The target is a type II toxin-antitoxin system RelE/ParE family toxin from Chloroflexota.

Target sequence: MPTYEVLLRRRAEKQLDRVPYADHLRIVQALLALQDEPRPAGCRKLFDAIYRIRVGAYRIVYKVDDEKKQVVVGKIARRREDTYKGIGGLFQ

Starting nanobody, numbered sequentially along its chain: EVQLQASGGGLVQAGGSLRLSCAASRSISTFRTTGWYRQAPGKQRELVASIRRGGDTDYPDSVKGRFAISRDNAENTVYLQMNSLKPEDTAVYYCNTLVEGYGFFWGQGTQVTVSS

Predicted starting complex, target first:
């Protein structure tokens, strides 16, 4: 069974709903994989306990709490120039 | 919080059919994406069917045309209809769902054994 719980903040849930059909399953599978390995190969640490993974043109920004064994997903969005602006507020 | 109970497995001859059920402890109206996964001994767990809230479904080529996932909101259950079963479909089958406001939940597995 999984080591970490993977939770989505309301913003990330809404963003996931807007993902096109062709990309949706890949993103869901990437989120599910974080349950077993919250820092997969190719992840990038952005700030404090905040990380990013890539899924095609999408970036998933999440926070890892190793004490609670939780991953909280804060953003699911296509790559943009300012994708990571205001990241700290995503988990407030 | 959300409990999932997978059932409907069993022993069946090749060519046969089974219907698996994933019953939820609360309304499945909050399920965003539900999937059926299987794992045979010594192999990695693999997705065999998914359904999103809007009704869109997806299947790997290995089961496409033979398996069908569906939702029944009145029964709070997600089903996997498995037709034309083959010995290579033998595995423990699990359901998993992404629940609005929460996260991912797994059901316990149900054994499917297909004899030749």

Every structure and every effect on binding here is a computational prediction, not a measurement.

## Candidate 1: T33→Y

The binder's T33, in CDR1, rests against V28 on a target helix. Does predicted binding drop with T33→Y?

Prediction: No, it climbs. Y33 keeps the V28 contact. Elsewhere, binder R52 gains a hydrogen bond to the target's V19 backbone, while binder Y37 and W106 stop packing against target L32. The larger ring may cover the helix better. This becomes the working design.

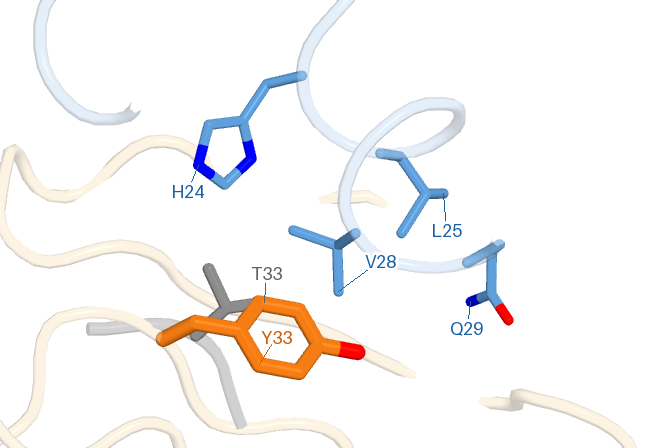
T33→Y beside target H24, L25, V28 and Q29, with the old side chain gray, the new one orange and target residues blue. Throughout, dashed lines are the polar contacts of just the one model drawn; the text counts only contacts that most of the models share.

## Candidate 2: F104→L

In CDR3, F104 nestles among target V6, V28, L31 and L32 and forms a backbone hydrogen bond with V6. Would F104→L be preferred over the working design?

Prediction: No, the working design binds better. Leucine keeps the backbone bond and adds one to target Q35, but loses V28. Despite extra packing by binder Y33 and Y37, the smaller side chain probably leaves this hydrophobic patch underfilled.

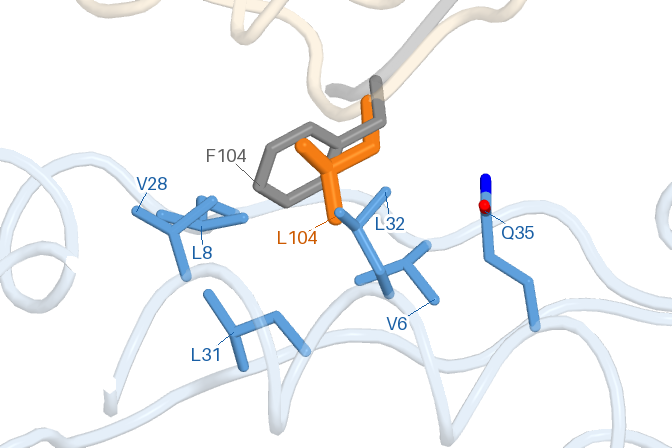
F104→L among target V6, L8, V28, L31, L32 and Q35.

## Candidate 3: D56→L and N96→Y

D56 in CDR2 touches target Y21, and N96 in CDR3 touches target L32. Is the double mutant expected to bind worse?

Prediction: Yes, worse. Both contacts survive, and Y96 also reaches target V28. Binder Y33 shifts from V28 to target L16, D17 and H24, while binder Y37 and R52 lose their hydrogen bonds. Y96 may crowd Y33 out, though neither mutation is tested alone.

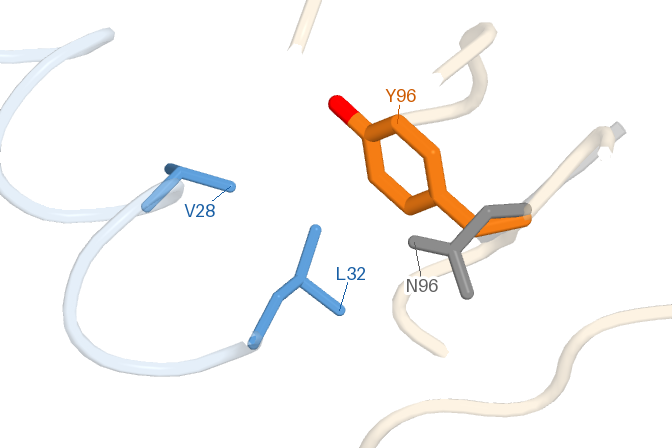
N96→Y beside target V28 and L32.

## Candidate 4: Y102→L

Y102 in CDR3 pairs backbone to backbone with L8 on a target strand. Is Y102→L favourable or unfavourable?

Prediction: Neither; it looks neutral. Leucine makes the same hydrogen bond, suggesting the ring adds little. The working design keeps Y102.

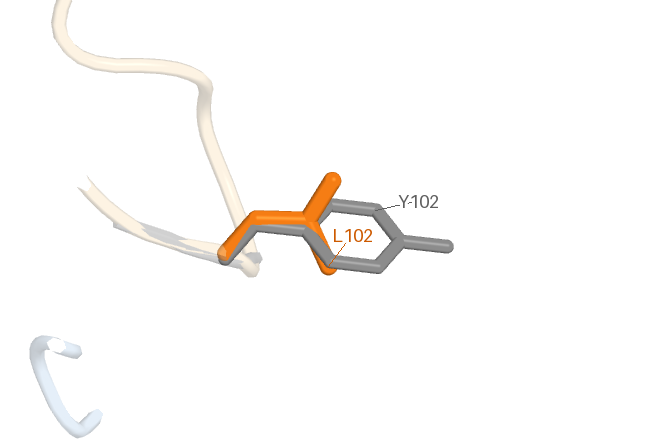
Y102→L, with no target residue near enough to draw.

## Candidate 5: Y102→D

Y102→D puts a negative charge on the residue whose backbone holds target L8. Would a colleague be right to expect poorer binding?

Prediction: No, binding is comparable. The backbone bond persists. Aromatic, aliphatic and acidic side chains fare alike, so the main chain probably does the work. Y102 stays.

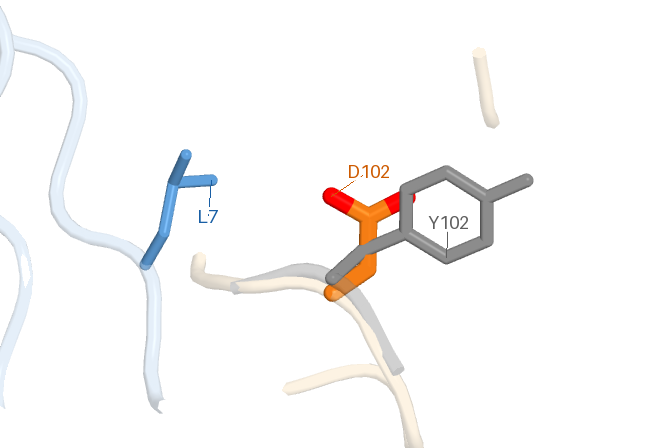
Y102→D near target L7.

## Candidate 6: G103→F

G103 in CDR3 only grazes the target strand at V6, L7 and L8. Does modelled binding fall with G103→F?

Prediction: Yes, sharply. The ring lies against V6 and L7, and some contacts form elsewhere, but binder Y37, D56 and N96 lose their respective holds on target Q29, Y21 and L32. Bulk beside the strand may push the binder out of position.

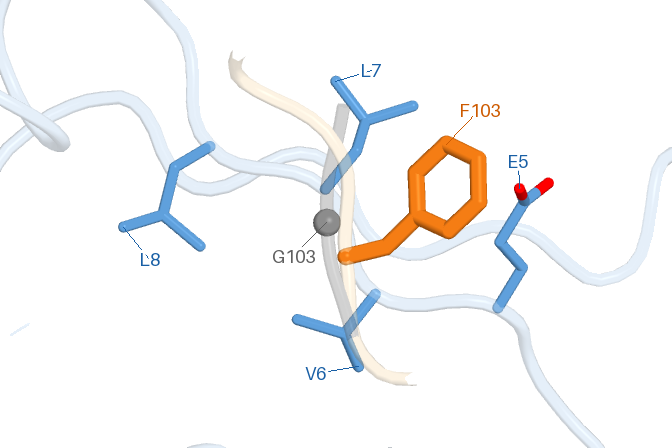
G103→F along target E5, V6, L7 and L8.

## Candidate 7: Y33→V and F104→W

Binder Y33 touches target V28, while binder F104 covers V6, V28, L31 and L32. Would shrinking the first and enlarging the second beat the working design?

Prediction: No, the working design binds far better. V33 touches target H24 and V28, but W104 loses V28, and the backbone bonds to target V6 and L8 both disappear. Tryptophan may pry CDR3 off the strand, although V33 could share the blame.

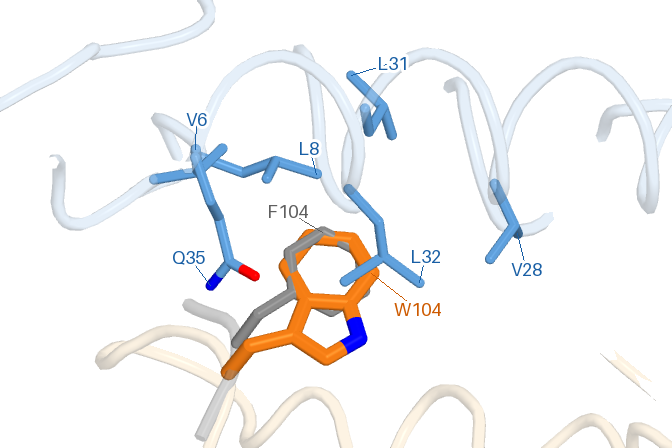
F104→W among target V6, L8, V28, L31, L32 and Q35.

## Candidate 8: G101→A and F104→Y

In CDR3, the G101 backbone hydrogen-bonds to target E13, and F104 occupies the hydrophobic patch. Is predicted binding worse with a methyl added to one and a hydroxyl to the other?

Prediction: Yes, far worse. The binder cannot be placed reliably on the target, so there are no contacts to explain the loss or separate the mutations.

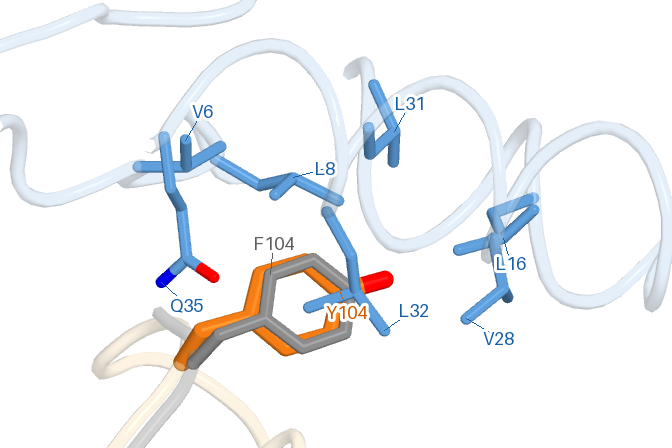
F104→Y with target V6, L8, V28, L31 and L32 nearby.

## Candidate 9: F104→Y

Now binder F104, against target V6, V28, L31 and L32, changes alone. Is F104→Y favourable or unfavourable?

Prediction: Strongly unfavourable. Tyrosine keeps those contacts and the backbone bond, and also touches target L8, while binder Y37 loses its bond to target Q29. The likely cost is burying a polar hydroxyl among hydrophobic side chains. This mutation could account for the previous result by itself, leaving the effect of G101→A unknown.

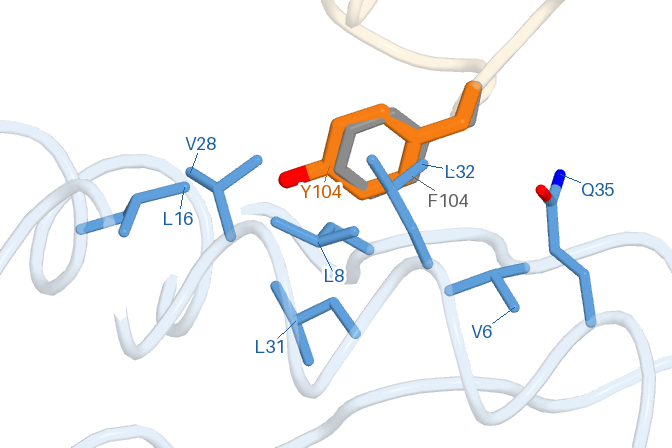
F104→Y among target V6, L8, L16, V28, L31, L32 and Q35.

## Candidate 10: I28→V and D58→Y

I28 in CDR1 has no lasting target contact. D58 in CDR2 hydrogen-bonds to target Y21 and leans on L25. A colleague expects this pair of mutations to weaken binding: is that so?

Prediction: No, binding strengthens. Y58 gives up the hydrogen bond but stays against L25, and the binder's V28 makes no regular contact. An aromatic ring plausibly suits leucine better than a carboxylate does, though the mutations are not tested separately. Both join the working design.

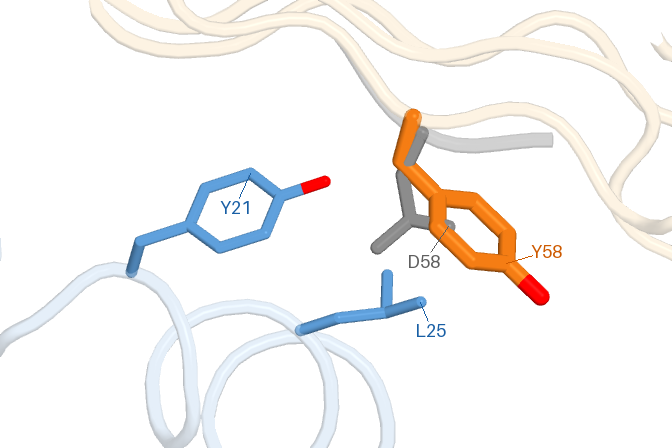
D58→Y beside target Y21 and L25.

## Candidate 11: R52→Y

R52 in CDR2 lies against target H24 and donates a hydrogen bond to the V19 backbone in a target loop. Does R52→Y lower predicted binding?

Prediction: Yes, it drops. Tyrosine keeps H24 but loses the bond. Arginine's long, flexible side chain seems better able to reach the loop.

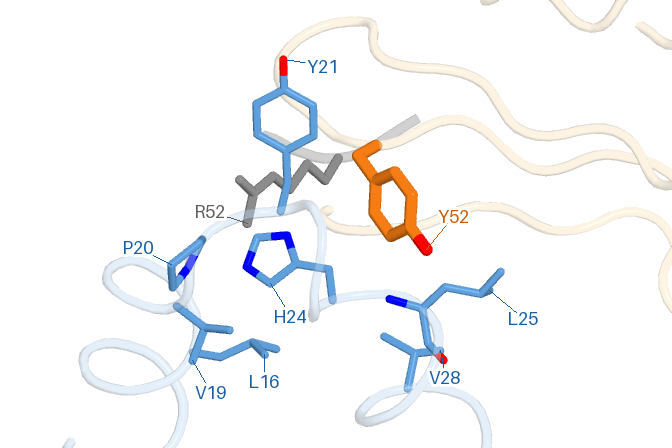
R52→Y near target V19, P20, Y21 and H24.

## Candidate 12: D56→F and N96→F

Binder D56 touches target Y21, and binder N96 touches target L32. Would phenylalanine at both positions be preferred?

Prediction: No, the working design binds much better. F96 keeps L32, but F56 has no stable contact, and binder R52 loses its bond to target V19. Bulkier pairs have now lost twice here, suggesting at least one position favours a small polar residue.

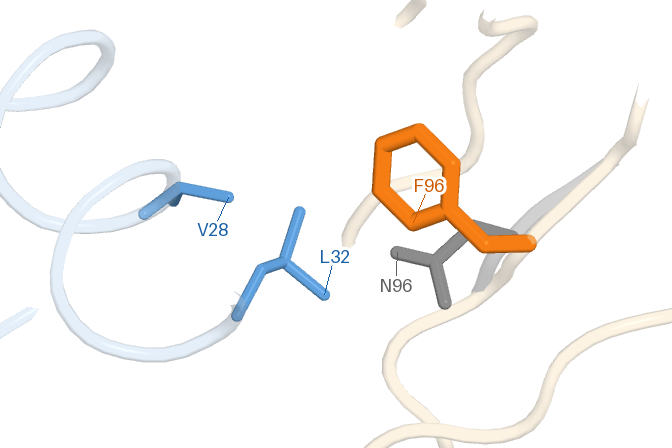
N96→F beside target V28 and L32.

## Candidate 13: R32→T and R52→L

R32 in CDR1 forms salt bridges with target E13 and D17, while binder R52 holds target V19 and H24. Is computed binding worse without these arginines?

Prediction: Yes, worse. T32 merely brushes D17, and L52 sits against target Y21 and H24 without the V19 bond. The missing salt bridges, the missing hydrogen bond or both could be responsible.

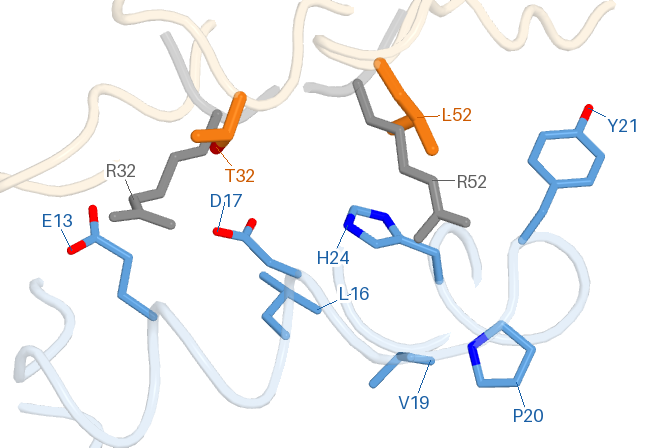
R32→T and R52→L with target E13, D17, V19, Y21 and H24.

## Candidate 14: R52→N

R52→N puts a shorter polar side chain where the binder's arginine reaches target V19 and H24. Is that favourable or unfavourable?

Prediction: Unfavourable. Asparagine only skims target Y21 and H24. Polarity without reach is apparently not enough, and the lost charge may matter too.

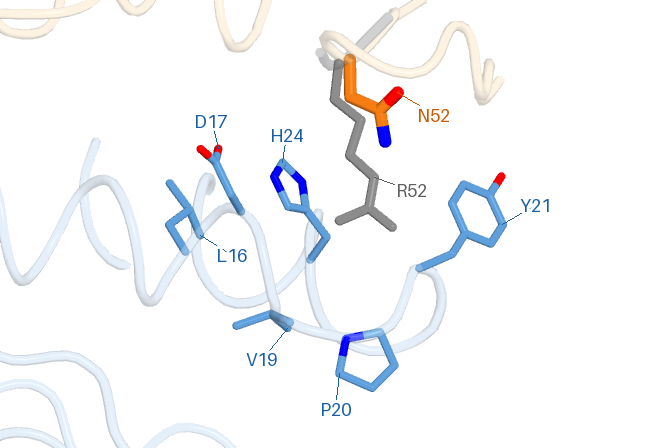
R52→N near target D17, V19, Y21 and H24.

## Candidate 15: S29→F

S29 in CDR1 makes no consistent contact with the target. Is a colleague right to expect weaker binding from S29→F?

Prediction: No, it binds more strongly. F29 has no steady partner on the target either, so contacts do not explain the gain. An effect on CDR1's shape is one guess. The working design takes on F29.

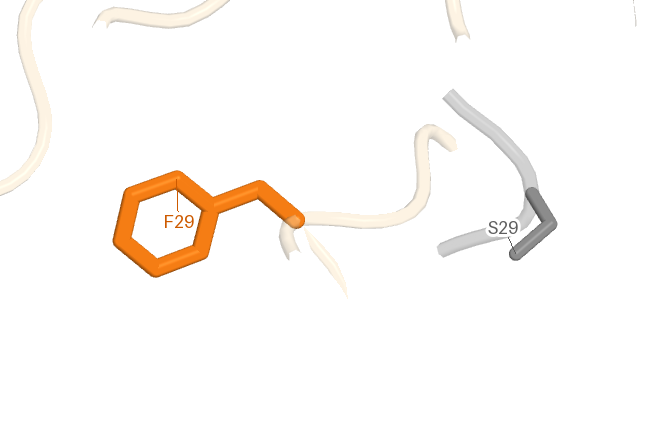
S29→F, with the old binder overlaid on the new pose and no target residue near enough to draw.

## Candidate 16: T57→I

T57 in CDR2 hydrogen-bonds to target Y21 through its backbone. Does predicted binding drop with T57→I?

Prediction: No, it holds steady. Isoleucine keeps that bond, which probably explains the tolerance. Binder R52 gains a bond to the target's L16 backbone without evident benefit. T57 stays.

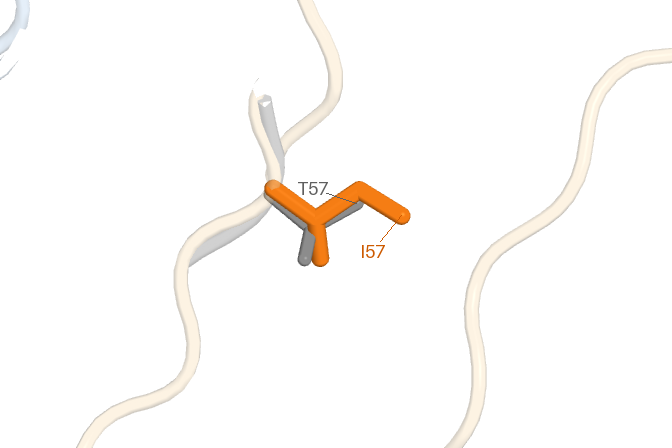
T57→I, with no target residue within drawing range.

## Candidate 17: S50→R and L98→F

S50 in CDR2 lightly touches target L25, and L98 in CDR3 rests on target L8. Would the larger pair be preferred over the working design?

Prediction: No, the working design binds far better. No dependable arrangement of the complex emerges. Crowding, or a charge beside L25, is conceivable, but neither mutation can be singled out.

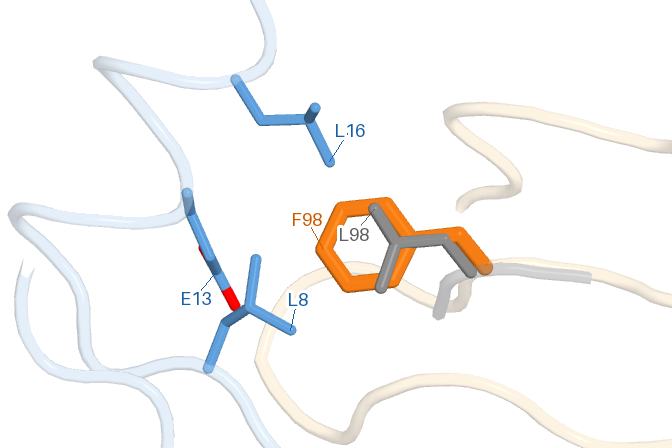
L98→F with target L8, E13 and L16.

## Candidate 18: R32→K

Binder R32 lies against target E13 and pairs with the charges of E13 and D17. Is R32→K expected to bind worse?

Prediction: No, the two are comparable. Lysine keeps both salt bridges, suggesting either positive side chain serves. Binder R53 loses its salt bridge to D17, and binder E100 comes near the like-charged E13, with no clear net cost. R32 stays.

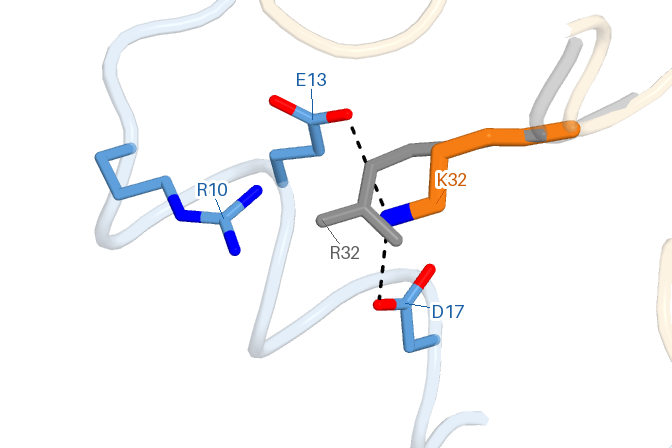
R32→K beside target R10, E13 and D17.

## What this target wants

The best design is candidate 15, which carries I28→V, S29→F, T33→Y and D58→Y. It is predicted to bind far better than the starting nanobody, with a confidently modelled interface.

Final sequence: EVQLQASGGGLVQAGGSLRLSCAASRSVFTFRYTGWYRQAPGKQRELVASIRRGGDTYYPDSVKGRFAISRDNAENTVYLQMNSLKPEDTAVYYCNTLVEGYGFFWGQGTQVTVSS

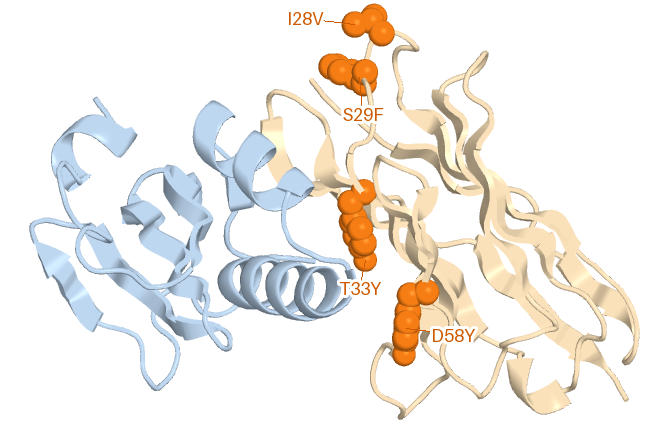
The final complex, with the target pale blue, the binder pale orange and side chains that differ from the start as orange spheres.

The predictions favour a CDR3 that pairs its backbone with the target strand at V6 and L8. Binder position 102 tolerates varied side chains, while 103 does far better as glycine than as phenylalanine. At 104, phenylalanine best suits the target's hydrophobic patch of V6, L8, V28, L31 and L32. Leucine and tyrosine both lose, as does the pair containing tryptophan.

Along the target's helical surface, the favoured binder puts Y33 against V28 and Y58 against L25, although Y58 is only tested alongside I28→V. Its polar contacts appear to need reach: arginine or lysine at 32 for target E13 and D17, and arginine at 52 for target H24 and the V19 backbone. Binder F29 helps for reasons the contacts do not reveal.

The predictions argue against replacing binder R52, or enlarging positions 56 and 96 together or 50 and 98 together. Extra contacts alone are a poor guide, since several candidates gain them and are still predicted to bind worse.